The binder covers a surface of a JAB domain-containing protein from Rhodobacterales that runs from a short strand across an arginine-rich helix to a second helix and its adjoining loop.

Target sequence: MIIRYSIGKSGQVLVLEQNVVDHFANWRQSDPKMPESGGQLFGVVEGQCVKLMRATGPRVSDRRGRFFFIADRFAERREISALHMSGLHYLGDWHTHPQAVPAPSGTDISSMADLFVRSKHDLNAFLMVIVGTAGFPKGLHVSLHEANAWSALNVERET

Starting sequence of the 86-residue minibinder: DDDDRDDRDYEYYLWIEGEEPELMPNLSLREVLRRARRIARRRRIRLLVVVRRRGSRRAQYYYISRNGNVSREPYGYSEEDEEEEQ

A model of the two together, with the target as the first chain:
Amino acid sequence: MIIRYSIGKSGQVLVLEQNVVDHFANWRQSDPKMPESGGQLFGVVEGQCVKLMRATGPRVSDRRGRFFFIADRFAERREISALHMSGLHYLGDWHTHPQAVPAPSGTDISSMADLFVRSKHDLNAFLMVIVGTAGFPKGLHVSLHEANAWSALNVERET
Amino acid sequence: DDDDRDDRDYEYYLWIEGEEPELMPNLSLREVLRRARRIARRRRIRLLVVVRRRGSRRAQYYYISRNGNVSREPYGYSEEDEEEEQ
Repeated sequence: MIIRYSIGKSGQVLVLEQNVVDHFANWRQSDPKMPESGGQLFGVVEGQCVKLMRATGPRVSDRRGRFFFIADRFAERREISALHMSGLHYLGDWHTHPQAVPAPSGTDISSMADLFVRSKHDLNAFLMVIVGTAGFPKGLHVSLHEANAWSALNVERET
Repeated sequence: DDDDRDDRDYEYYLWIEGEEPELMPNLSLREVLRRARRIARRRRIRLLVVVRRRGSRRAQYYYISRNGNVSREPYGYSEEDEEEEQ
């Protein structure tokens, strides 16, 4: 299944490709005793379309618990470099919540803002995807994050 | 005093590339960073200092180069350390 989100009112669209949707489904935190999962999001920007084409993580080296996900930042840097050589650009992060319909925490928001400010990039915002336990798209939270602002994206209507 | 941080509210980890993170209890952030820089220089290795407020879902990172330089820049294919690039 491919899922589409509207980006603001500009006519831009975010497209979650099937392998990315499958990756999120595979890592759902279906049991609240399971550790959180997370990773990075990669894709391309082609005119009015942002295509999310790869999701990475979790990695064996990540530190994960029921209420936290602390990425191996060296592994993440290596992924960014490797995928850049393949023409895919870092677009943001994803992680899981054990709730059916997820919502960002204050910590999620502040961490994404900090990442955006401290990183070297040419993007206007970073994506955050939170994967809940309900079926998609209801079980996904998708938002864009800048230094001092963030906004949730709305699913485009399907056929 | 320049440091208003209450270190009892935080977990600090030393994370050597390719190894398991090690909790650094009963130290200030400054002390953990000083130790991390010394280890990096002595062993010629990269490592992270991970700063997590207790109960937080996320952490902050300090990146320690092989020559002991400290960076907060997390994202991108960053340039190698000065020593590493030579």

All structures and binding effects here are computed, not measured. Every mutation is in the binder, and each design builds on the current lead, the best one so far.

## P74A

Binder Pro74, in a loop, touches target Leu115, Arg118 and Ser119, and its backbone hydrogen-bonds to Arg77. How is P74A expected to change affinity?

It increases, and this becomes the current lead. Ala74 has fewer contacts but makes a backbone-to-backbone hydrogen bond with target Arg118. Replacing proline frees a backbone NH while keeping the side chain small, which may suit this spot.

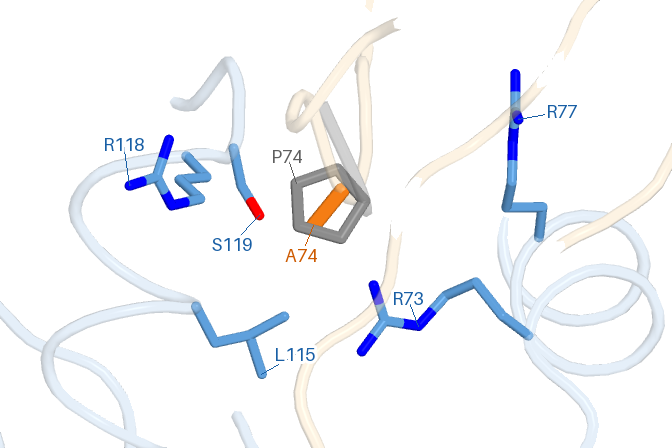
P74A beside target Arg77, Leu115 and Arg118, with the old side chain gray, the new one orange and the target blue. Only one of the repeated predictions is pictured each time, with dashes for its possible hydrogen bonds; a bond that most other predictions lack is treated as absent in the text.

## E73R

Next door, binder Glu73 only grazes target Arg118 and Lys120. Would you agree that E73R makes a better binder?

No, it is predicted to be far worse, and no reliable bound structure emerges. Losing a negative charge near these basic residues may be costly.

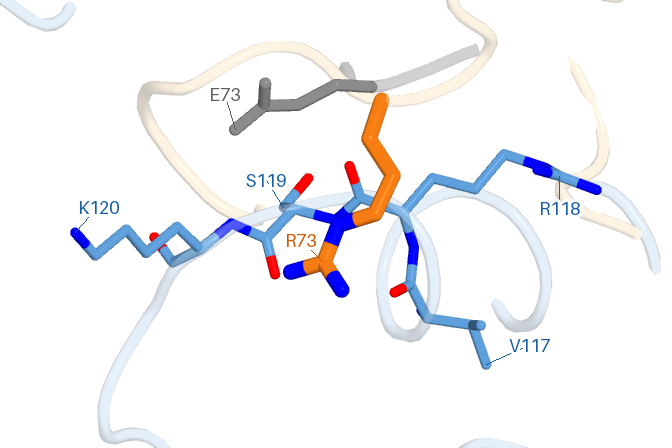
E73R laid onto the earlier design's pose, near target Arg118 and Lys120.

## R57N and G76W

Binder loop residue Arg57 forms a salt bridge with target Glu36, touches Phe67 and bonds backbone to backbone with Phe69. Binder Gly76 brushes target Lys120. Do R57N and G76W enhance binding?

No, predicted binding is greatly diminished. Asn57 trades the salt bridge for a hydrogen bond to target Asp108. Trp76 lies against target Ile80 and Lys120, while binder Tyr75 loses hydrogen bonds to target Gln40, Ser119 and Lys120. Either mutation could be responsible.

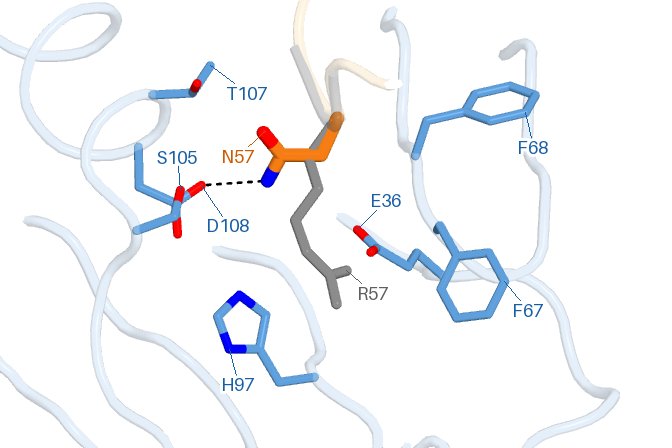
R57N among target Glu36, Phe67, Phe68 and Asp108.

## R46Y and Y61D

Binder Arg46 rests against target Phe74. On the binder's third strand, Tyr61 touches target Ile70 and Arg73 and hydrogen-bonds to the Ala71 backbone. What should R46Y with Y61D do to affinity?

The prediction is a large decrease. Tyr46 hardly reaches target Phe74. Asp61 gains a salt bridge with target Arg73, but that may not repay the lost ring contacts and hydrogen bond.

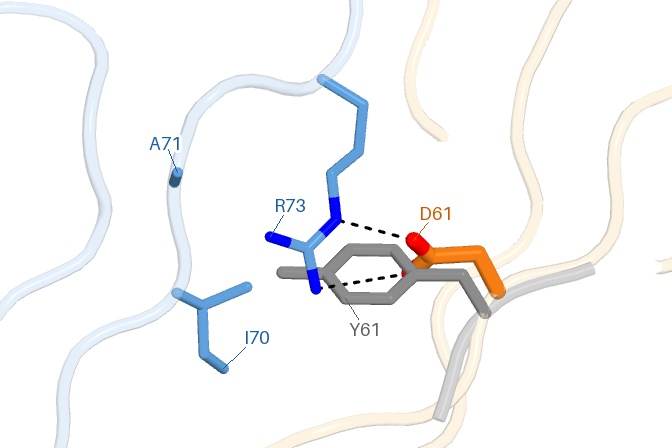
Y61D beside target Ile70, Ala71 and Arg73.

## R46I and A59F

R46I changes the same neighbor of target Phe74, while A59F enlarges a loop residue touching target Ile70. Is it fair to call this a better binder?

No, it is modelled as much worse. Ile46 keeps its contact and Phe59 adds one with target Phe69, but binder Arg57 and Ala74 lose their backbone bonds to target Phe69 and Arg118. The bulky ring may shift the binder, though its effect isn't isolated.

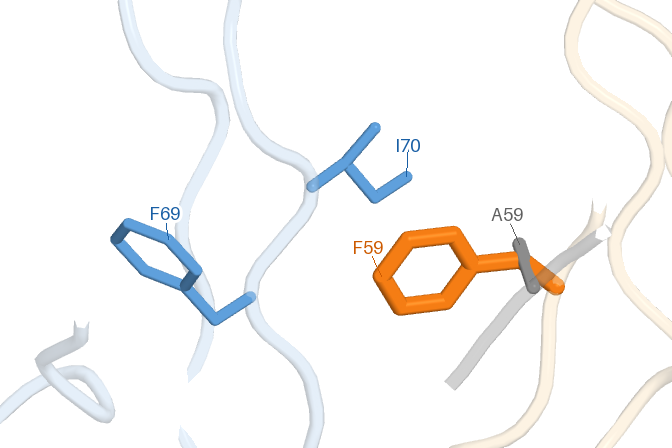
A59F beside target Phe69 and Ile70.

## E17L

Binder Glu17, in a loop, touches target Phe74 and forms a salt bridge with Arg78. Does E17L strengthen binding?

No, predicted binding falls sharply, with no convincing placement on the target. Leucine cannot pair with arginine, so the charge probably matters.

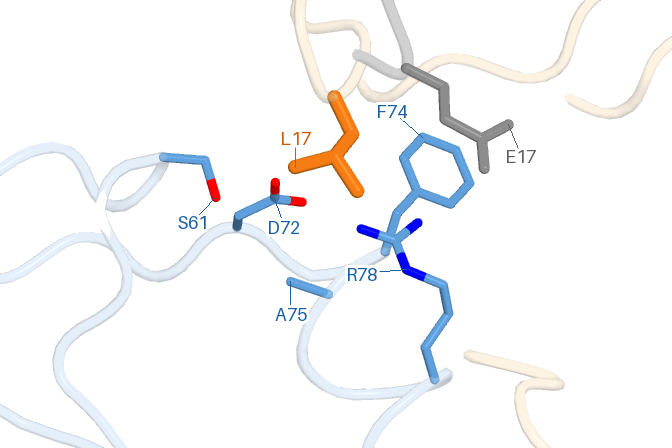
E17L laid onto the earlier design's pose, near target Phe74 and Arg78.

## W15L

On the binder's first strand, Trp15 lies against target Ala71 and Asp72. Which way does W15L move affinity?

Steeply down, in the prediction. Leu15 touches target Phe74 instead, suggesting that a smaller side chain cannot cover the stretch the broad indole ring does.

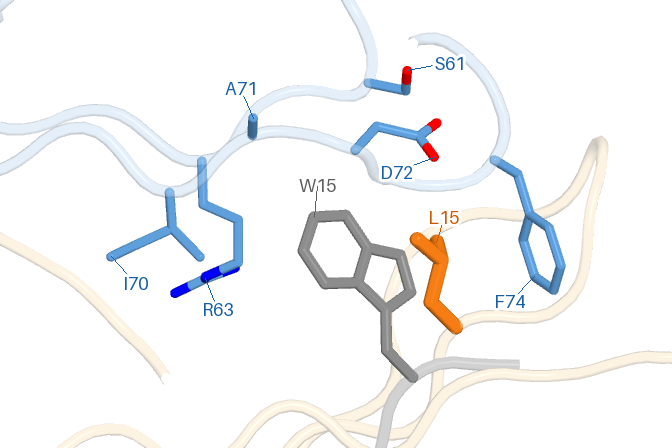
W15L near target Ala71, Asp72 and Phe74.

## L48Q and E80D

Leu48, on the binder's second strand, contacts target Arg73 and Phe74. Glu80, in a binder helix, has no lasting target contact. Would you agree that L48Q with E80D binds better?

Yes, it is predicted to, and it becomes the current lead. Gln48 still touches target Phe74 and adds hydrogen bonds to Asp72 and the Arg73 backbone. Asp80 just brushes target Arg77, and binder Arg52 and Tyr61 lose contact with target Ile70. The new hydrogen bonds are a plausible explanation, but neither mutation is tested alone.

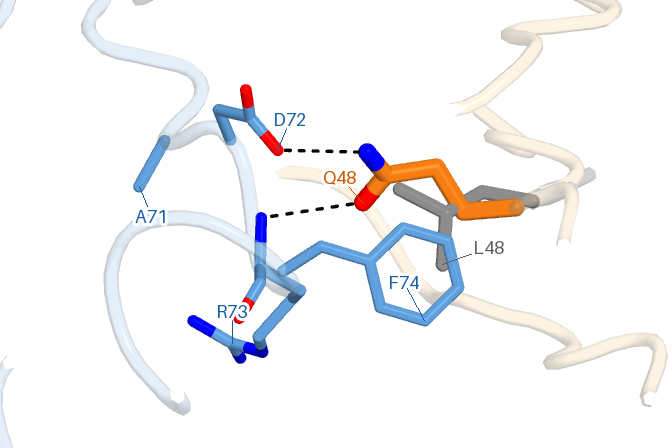
L48Q beside target Asp72, Arg73 and Phe74.

## A59G and R72E

Binder Ala59 touches target Ile70, and binder loop residue Arg72 sits against target Arg118 despite their like charges. Is binding enhanced by A59G with R72E?

No, the computed loss is large. Glu72 does form a salt bridge with target Arg118, but Gly59 scarcely reaches Ile70, and binder Tyr75 loses its hydrogen bond to target Arg73 and contact with Glu76. Glycine's flexibility or a shifted loop could outweigh the new charge pair.

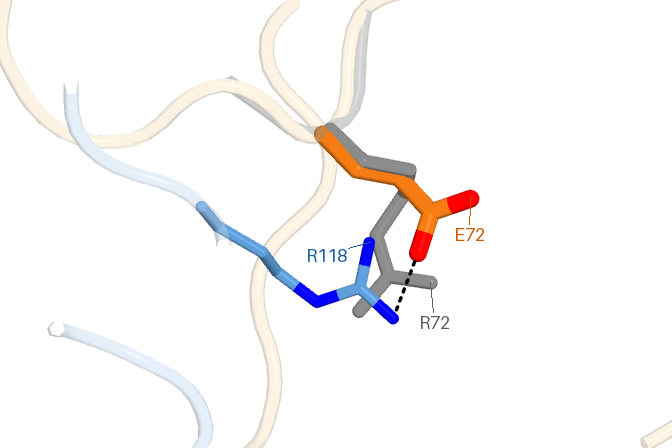
R72E beside target Arg118.

## A59Q and Y61R

Besides the contact between binder Ala59 and target Ile70, this pair alters Tyr61, which touches target Arg73 and bonds to the Ala71 backbone. What affinity change do you expect from A59Q with Y61R?

A large drop is predicted, with no dependable docked structure. Gln59 may crowd the site, or Arg61 may be a poor substitute for a ring beside the target's arginine.

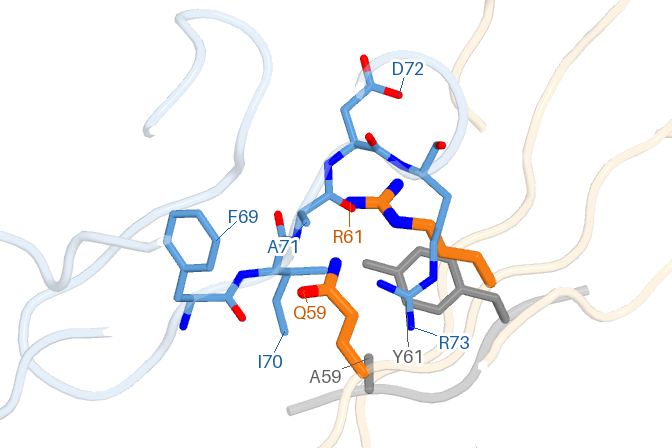
A59Q and Y61R laid onto the earlier design's pose, near target Ile70, Ala71 and Arg73.

## W15Q and Y61Q

Binder Trp15 and Tyr61 together cover target Ala71, Asp72 and Arg73. Do W15Q and Y61Q make a better binder?

No, the prediction is far worse, and the binding arrangement is uncertain. Glutamine can hydrogen-bond but probably cannot replace broad aromatic surfaces.

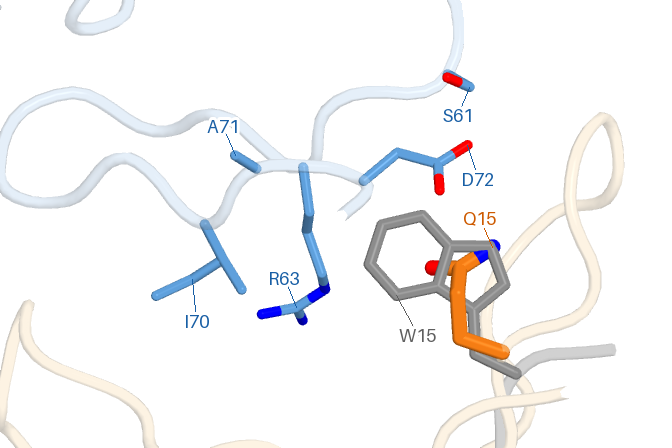
W15Q laid onto the earlier design's pose, near target Ala71 and Asp72.

## R72K

R72K keeps the positive charge of the binder residue lying against target Arg118. Does it improve binding?

No, predicted binding is weaker. Lys72 has the same contact and like-charge pairing, so these don't explain the loss. Perhaps arginine's flat guanidinium group stacks better against another arginine.

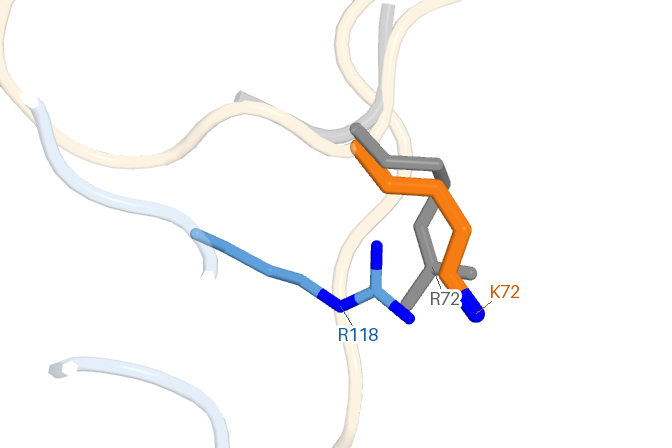
R72K beside target Arg118.

## L47R

Leu47, on the binder's second strand, only skims target Phe74. How should L47R affect affinity?

A large decrease is expected. Arg47 skims the same residue, so the contacts offer no explanation. The mutation might disturb the binder's own fold.

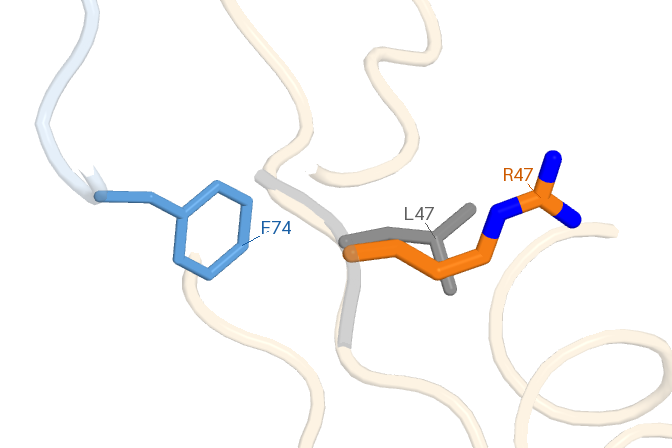
L47R near target Phe74.

## A74L

Binder Ala74 touches target Arg118, and its backbone bonds to Arg77 and Arg118. Would you agree that A74L binds better?

No, it is computed to bind far worse. Leu74 keeps both bonds and reaches target Arg73 and Leu115, but binder Tyr63 and Tyr75 lose their hydrogen bonds to that arginine. The extra bulk seems to disrupt its neighbors.

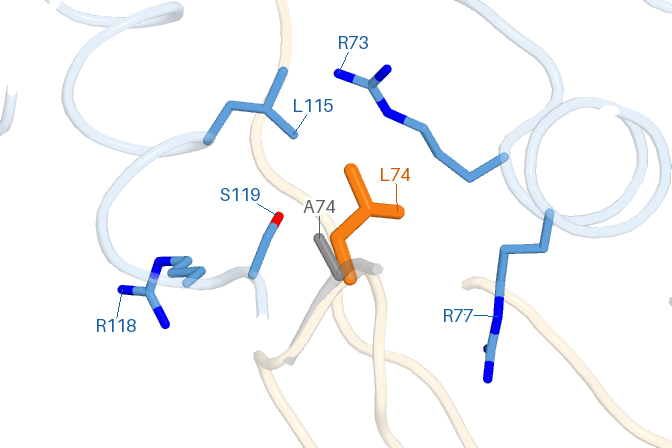
A74L among target Arg73, Arg77, Leu115 and Arg118.

## E73G

In the current lead, binder Glu73 hydrogen-bonds through its backbone to target Arg77. Is binding enhanced by E73G?

No, it is greatly diminished in the prediction, which finds no trustworthy complex. Like E73R, this removes an acid near basic target residues, and glycine may also loosen the loop.

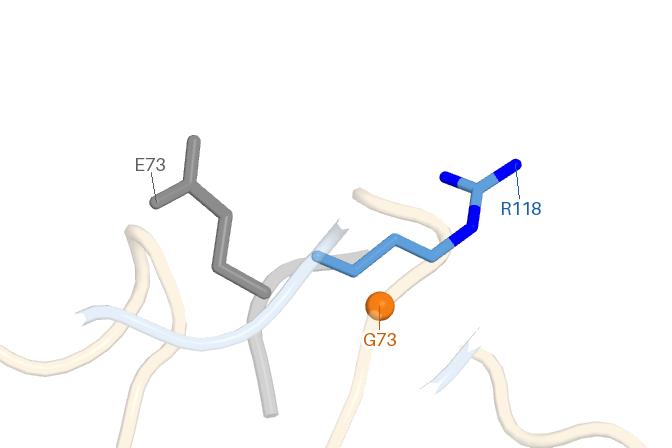
E73G laid onto the earlier design's pose, near target Arg118.

## What this target wants

The best design carries P74A, L48Q and E80D. It is predicted to bind far better than the start, with a confidently modelled interface.

Final sequence: DDDDRDDRDYEYYLWIEGEEPELMPNLSLREVLRRARRIARRRRIRLQVVVRRRGSRRAQYYYISRNGNVSREAYGYSEDDEEEEQ

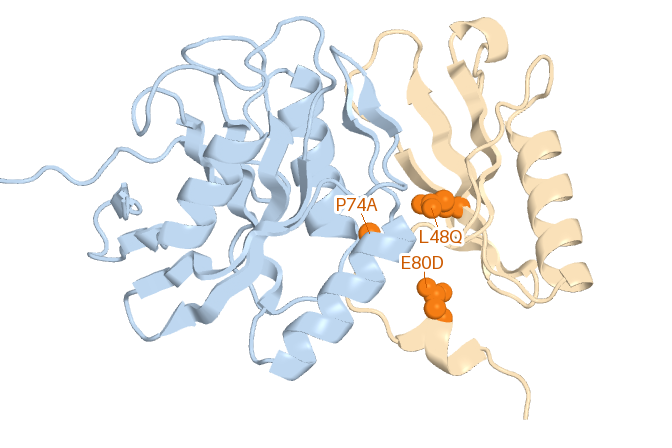
The final complex, with the target pale blue, the binder pale orange and side chains that differ from the start as orange spheres.

Around target Ala71 to Arg73, the predictions favor tryptophan at binder position 15 and, from paired mutations only, tyrosine at 61 and hydrogen-bonding glutamine at 48. They favor glutamate at 17 and 73, near the target's basic residues, arginine over lysine at 72, and small alanine at 74.

In the final model, binder Tyr63 and Tyr75 hydrogen-bond to target Arg73, and Tyr75 also contacts Ile80, Tyr90 and Leu115. Binder Arg57 and Arg58 pair with target Glu36, and Arg58 also with Asp108. These contacts look worth preserving, though none is tested alone.

The predictions disfavor bulk at binder position 74, arginine at 47 and, less certainly, replacing Ala59. They also warn against gaining a salt bridge or a hydrophobic contact at the expense of existing hydrogen bonds.